A histidine flanked by proline and leucine on the face of a helix is the most distinctive residue of this site. It belongs to a predicted amidophosphoribosyltransferase from Chthonomonas, shown here as a sequence that may be one domain of the protein. The binder is a 121-residue nanobody.

Target: MKVDVKAFAALCFHGLLDLVYPPKCLLCGTLLPEGALCTACIASFETLQPPFCVRCGAPTLKASSWCLQCAAGEVPAWDWSFAFGRYSGGLREAIHRLKYGGSTSLAAPLAHLLANAFHVGAIPEDALQIGNLAFDIVVPVPLHPKRLRQRGYNQSERIAFYFAKEKGWRLETRGLRRVRFAGPQTRLGAAARRENVVGAFEVTEPERFRGLSVVLVDDVITTGSTLGEIAKLLKQAGAARIWVLAVARD

Starting nanobody: QVQLVESGGGLVQAGGSLRLSCAASGFTISNYFVRWYRQAPGKEREWVAAINPGGSRTYYADSVKGRFTISRDNAKNTVYLQMNSLKPEDTAVYYCNVLVQLRLYYLLQYWGQGTQVTVSA

All structures here are models, and every effect on binding is computed from them, not measured. Residues are numbered sequentially along each chain, without an antibody numbering scheme. Substitutions are always in the nanobody, and each mutant is compared with its parent, the best design so far.

## Positions 33 and 106

What does F33->I/Y106->E do to the starting design?

It is predicted to weaken binding. In the parent, F33 of CDR1 rests on the target's helical T39, A40 and A43, while Y106 of CDR3 lies against target N116 and V120. The mutant has no reliable pose. Isoleucine gives up a flat ring, and glutamate brings a charge toward a valine, so either could be responsible. The parent stays.

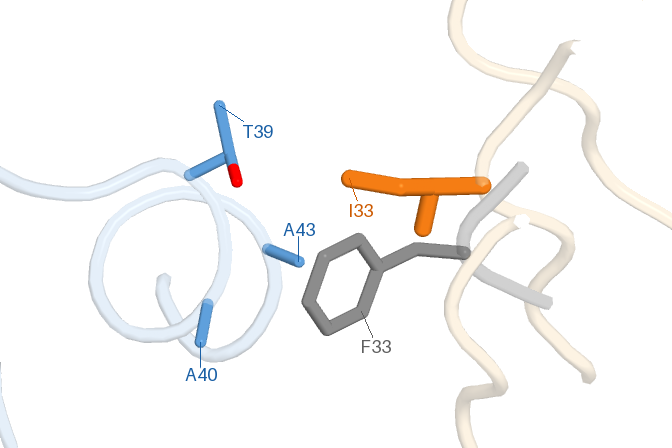
F33->I beside target T39, A40 and A43, with the old side chain gray, the new one orange and target residues blue. Dashes in these pictures mark polar contacts in a single prediction; the text counts only contacts that most of the models share.

## Positions 104 and 109

How does L104->R/Q109->N, both in CDR3, compare?

This mutant is a poorer predicted binder and is dropped. The parent's L104 packs against the target loop at E34 and G35, and its Q109 only grazes target T47 and Q49. Arginine might seem a natural partner for E34, but the model finds no convincing placement for the mutant. The effects of the two substitutions cannot be separated.

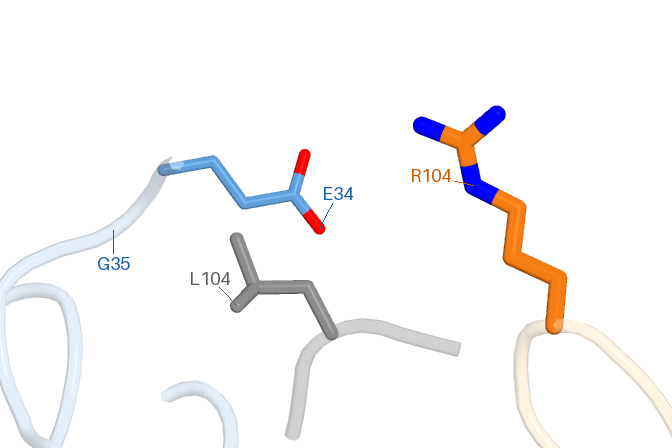
L104->R near target E34 and G35, with the mutant overlaid on the parent's pose.

## Position 105

What follows from Y105->S?

The mutant is less likely to bind, by the model, so tyrosine stays. Y105 of CDR3 packs against target I42, P109, H112 and L113 and hydrogen bonds to the backbone of A36 and L37. Its own backbone bonds to target N116. Serine keeps a hydroxyl but lacks the ring that spans helix and loop, which probably explains why no dependable pose remains.

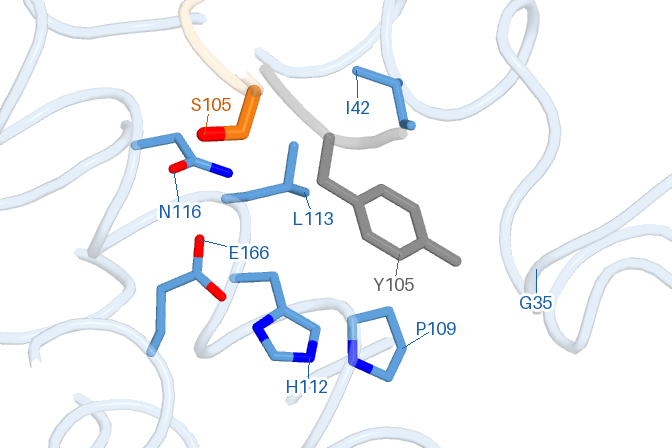
Y105->S overlaid on the parent's pose, among target I42, P109, H112, L113 and N116.

## Positions 54 and 107

What is the effect of G54->S/L107->F?

The pair is predicted to strengthen binding, and both substitutions carry forward. Position 54 in CDR2 has no steady target contact as either residue. In CDR3, L107 touches only target L113, whereas F107 also reaches T39 and I42, bridging two helices. Nanobody R103 gains a salt bridge to target E166. The larger ring is a plausible cause, although serine's share is untested.

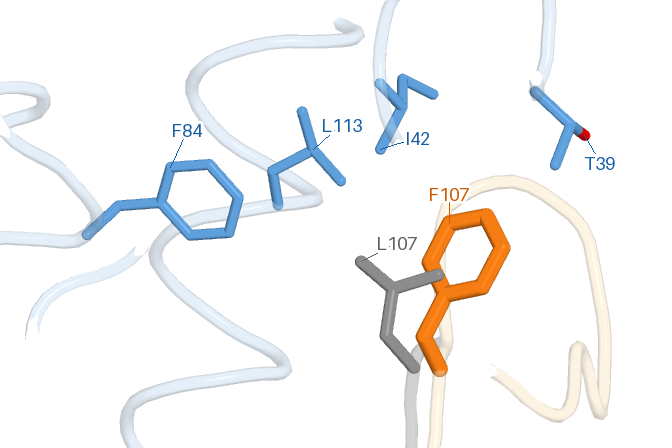
L107->F with target T39, I42, F84 and L113.

## Positions 104 and 106

How does the new parent respond to L104->F/Y106->L?

The result is far inferior by the score and is discarded. The parent's L104 leans on target E34, and its Y106 on N116 and V120. Both replacements are hydrophobic, yet the mutant cannot be placed with confidence. Shape may matter more than oiliness here, though the pair does not reveal at which position.

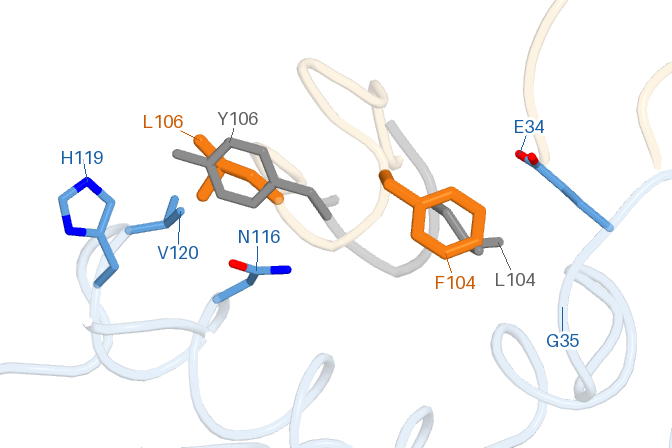
L104->F/Y106->L overlaid on the parent's pose, near target E34, G35, N116 and V120.

## Position 107

What does adding a hydroxyl through F107->Y do?

It gives a better predicted binder, which becomes the parent. Y107 keeps the packing on target T39, I42 and L113 and adds a hydrogen bond to T39. In the framework, nanobody Y37 gains a bond to the backbone of target F45. Tyrosine seems to suit a hydrophobic patch with a polar threonine at its edge.

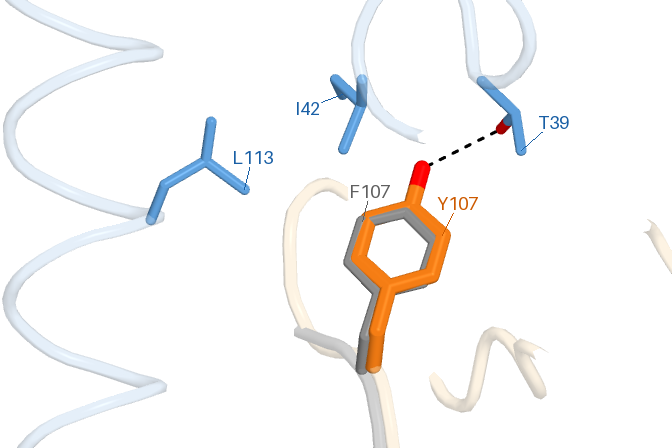
F107->Y with target T39, I42 and L113.

## Position 35

What happens with R35->S in CDR1?

Binding is predicted to strengthen greatly, and serine is kept. R35 packs on target A43 and hydrogen bonds to its backbone, while S35 hardly reaches it. Nanobody Y37 now shifts its hydrogen bond from the backbone of target F45 to that of A43, and packs on E46. Nanobody E44 leaves target R86 to lie against S88 and pair with R92. Y107 no longer shows its bond to target T39.

The long arginine may have kept the framework from settling against the target. A residue can make contacts and still be worth replacing.

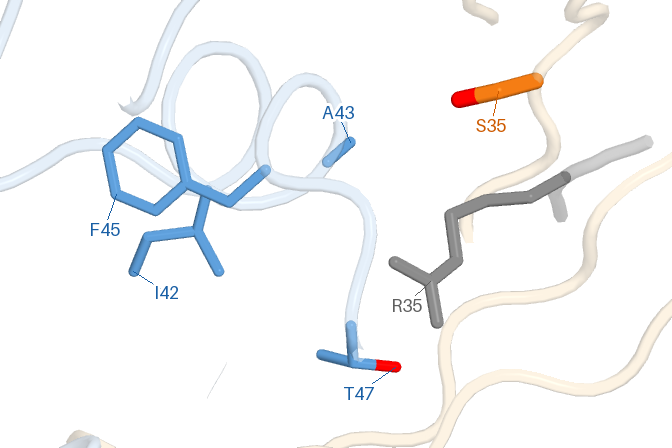
R35->S near target I42, A43, F45 and T47.

## Position 105 again

How does Y105->N fare in this parent?

By the model, it is much less likely to bind, and it is set aside. The parent's Y105 still packs on target P109, H112 and L113, with hydrogen bonds to the A36 backbone and N116. Asparagine, like serine, yields no reliable pose. Small polar side chains apparently cannot replace the ring's surface and reach.

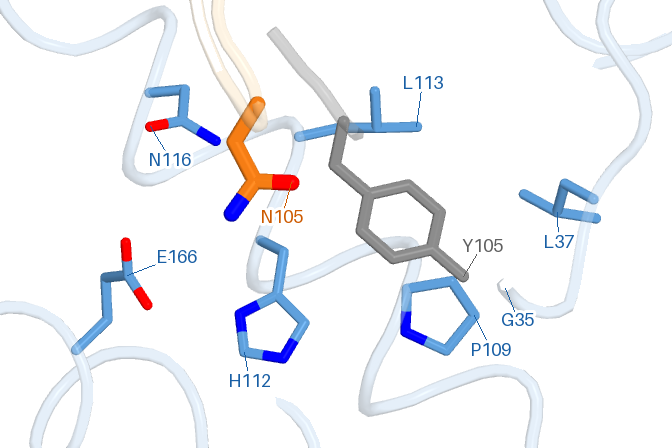
Y105->N overlaid on the parent's pose, among target L37, P109, H112, L113 and N116.

## Position 99

What comes of L99->V in CDR3?

This mutant is a much poorer predicted binder, so leucine remains. L99 packs on target A43, and with valine the model finds no trustworthy pose. Alanine protrudes very little, so its partner may need leucine's length. Valine's branching next to the backbone could also disturb the base of CDR3.

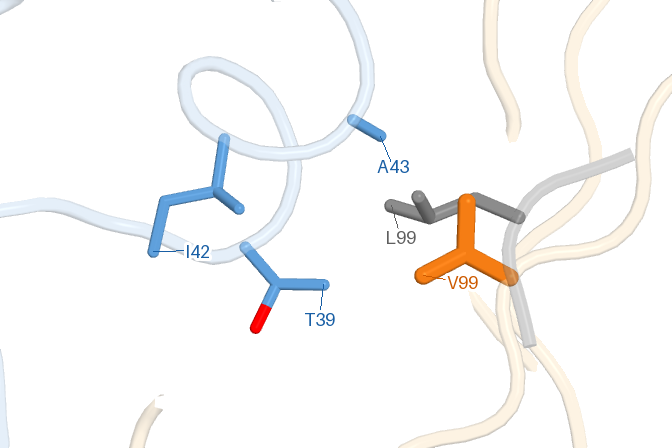
L99->V near target T39, I42 and A43.

## Positions 33 and 107

What does F33->K/Y107->I do?

It is predicted to weaken binding sharply and is not kept. In the parent, F33 covers target T39, A40 and A43, and Y107 meets I42 and L113. The mutant loses both rings and has no convincing pose. Lysine's charge seems ill suited to an alanine-rich surface, but its effect cannot be separated from isoleucine's.

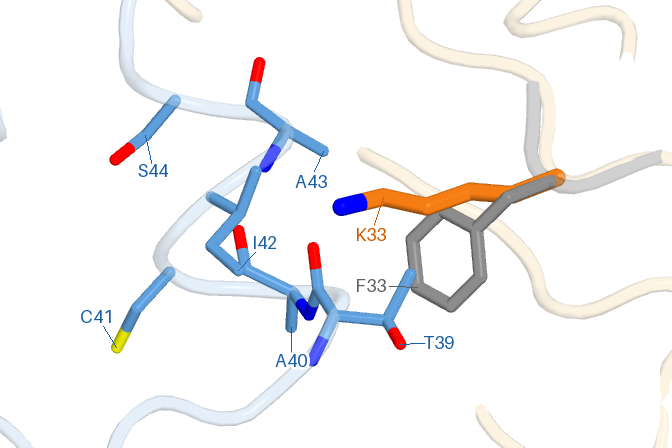
F33->K overlaid on the parent's pose, beside the target stretch from T39 to S44.

## Position 109

How does Q109->I compare with the parent?

By the score it is far inferior, and glutamine stays. Q109, once peripheral, now packs on target T47 and hydrogen bonds to its side chain and to the backbone of F45 and T47. Isoleucine has no amide for these bonds and only brushes T47. Nanobody Y37 loses target E46, and E44 swings from S88 and R92 back to R86. New contacts of nanobody R103 with target E166, and Y105 with I42, apparently do not compensate.

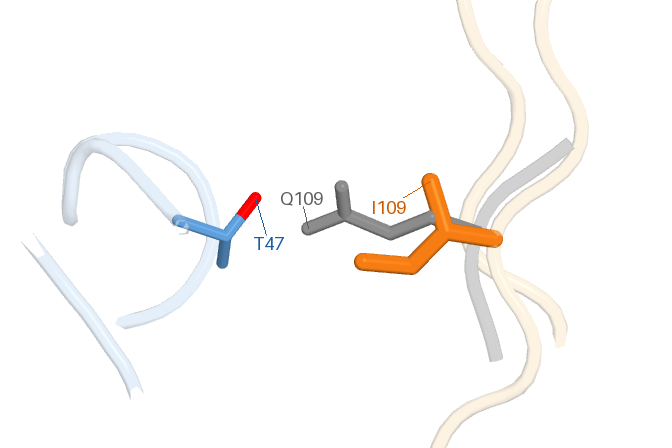
Q109->I at target T47, with the parent overlaid on the mutant's pose.

## Positions 106 and 107

What is the result of Y106->F/Y107->L?

The model makes this mutant far less likely to bind, and the parent stands. Y106 lies on target N116 and V120, and Y107 on I42 and L113. With one hydroxyl and the neighboring ring removed, no dependable pose is found. This pair alone cannot say which loss matters.

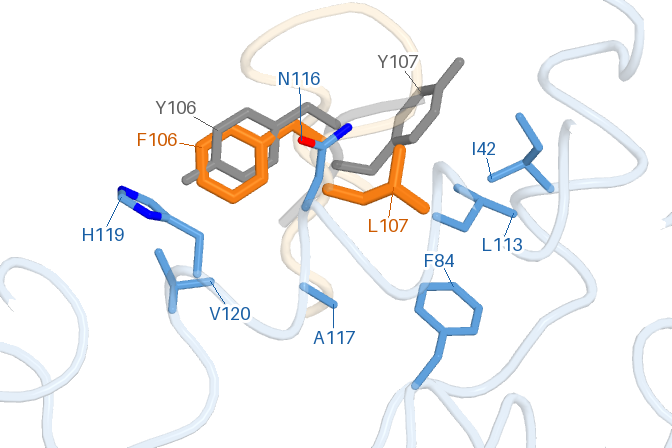
Y106->F/Y107->L near target I42, L113, N116 and V120.

## Position 107 alone

What does Y107->L do by itself?

Restoring the starting residue is predicted to weaken binding greatly, so tyrosine is retained. L107 keeps the packing on target I42 and L113 and adds F84, and nanobody Y105 picks up I42. However, nanobody L104 loses target E34, and Q109 loses its bond to the T47 backbone.

The local packing does not explain the drop, so the ring may help position the rest of CDR3. This substitution could account for the previous result, leaving the effect of Y106->F unknown.

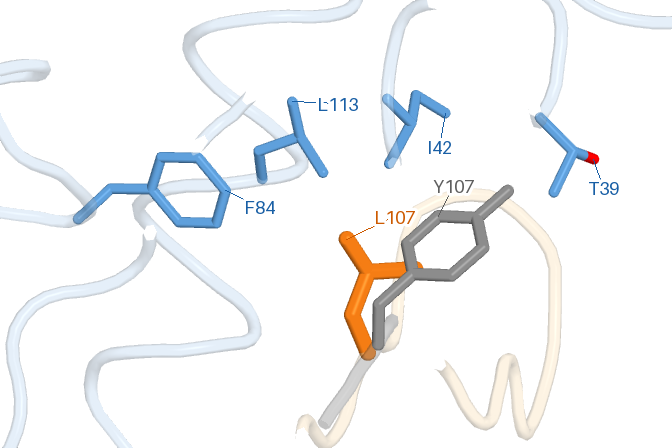
Y107->L with target T39, I42, F84 and L113.

## Position 33 alone

How does F33->T turn out?

It makes a far poorer predicted binder and is dropped. T33 still touches target T39 and A40 but no longer reaches A43. Nanobody Y37 loses target E46, and E44 again trades S88 and R92 for R86. Hydrogen bonds appear from the backbone of nanobody W47 to target E46, and from R57 to the backbone of target C28. The broad ring probably seats the nanobody on this helix, which also fits the paired mutants carrying isoleucine or lysine here.

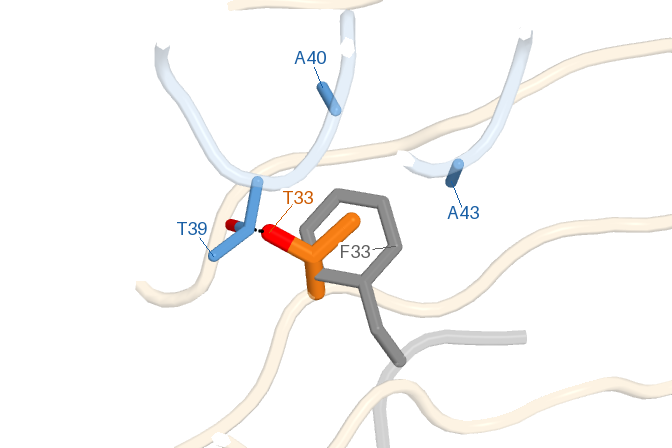
F33->T beside target T39, A40 and A43.

## Position 106 alone

What follows from Y106->S?

The mutant is much inferior by the score, and the parent is unchanged. S106 keeps contact with target N116 but falls short of V120. Nanobody Y37 loses target E46, and E44 moves from S88 and R92 to R86, while Y105 gains I42. Covering V120 may help hold the whole nanobody in its orientation.

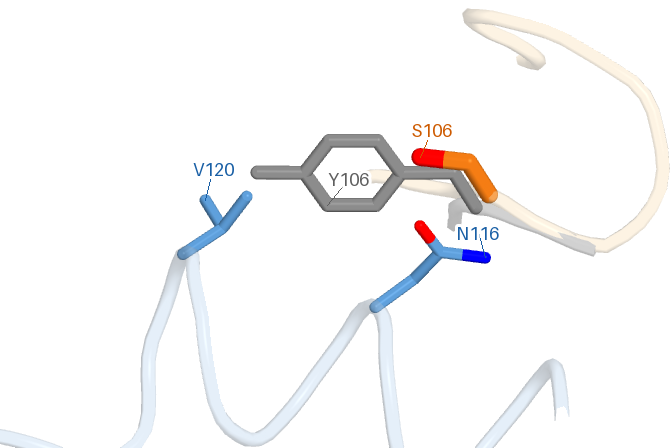
Y106->S with target N116 and V120.

## The resulting design

The best design carries R35->S/G54->S/L107->Y. It is a far better predicted binder than the start, and its interface is modeled with confidence.

Final nanobody: QVQLVESGGGLVQAGGSLRLSCAASGFTISNYFVSWYRQAPGKEREWVAAINPSGSRTYYADSVKGRFTISRDNAKNTVYLQMNSLKPEDTAVYYCNVLVQLRLYYYLQYWGQGTQVTVSA

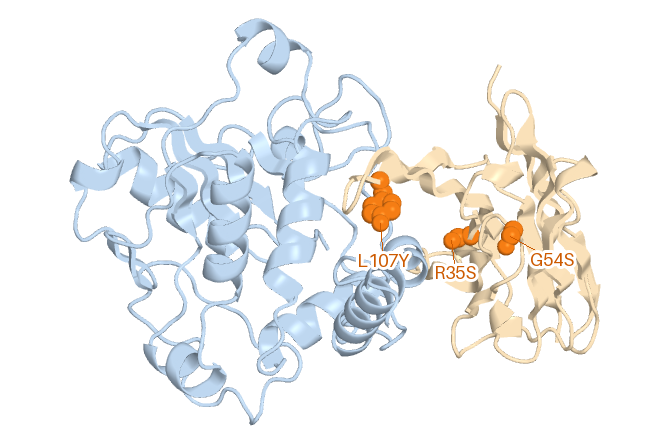
The final complex, with the target pale blue, the nanobody pale orange and side chains that differ from the start as orange spheres.

The predictions favor aromatic side chains against the target's helices. Nanobody F33 covers target T39, A40 and A43, and Y105 lies on P109, H112 and L113 while bonding to the A36 backbone. Nanobody Y106 reaches target N116 and V120, and Y107 spans I42 and L113. They also favor leucine at nanobody position 99 against target A43, and glutamine at 109 to bond with the target loop at F45 and T47.

At nanobody position 35, a small serine is preferred to arginine, apparently letting framework Y37 and E44 settle against the target. Evidence for nanobody S54 and L104 is weaker, since neither position is changed alone. The predictions argue against bulk at 35, shortening L99, replacing the amide at 109 with a hydrophobic group, and trading the interface rings for smaller side chains.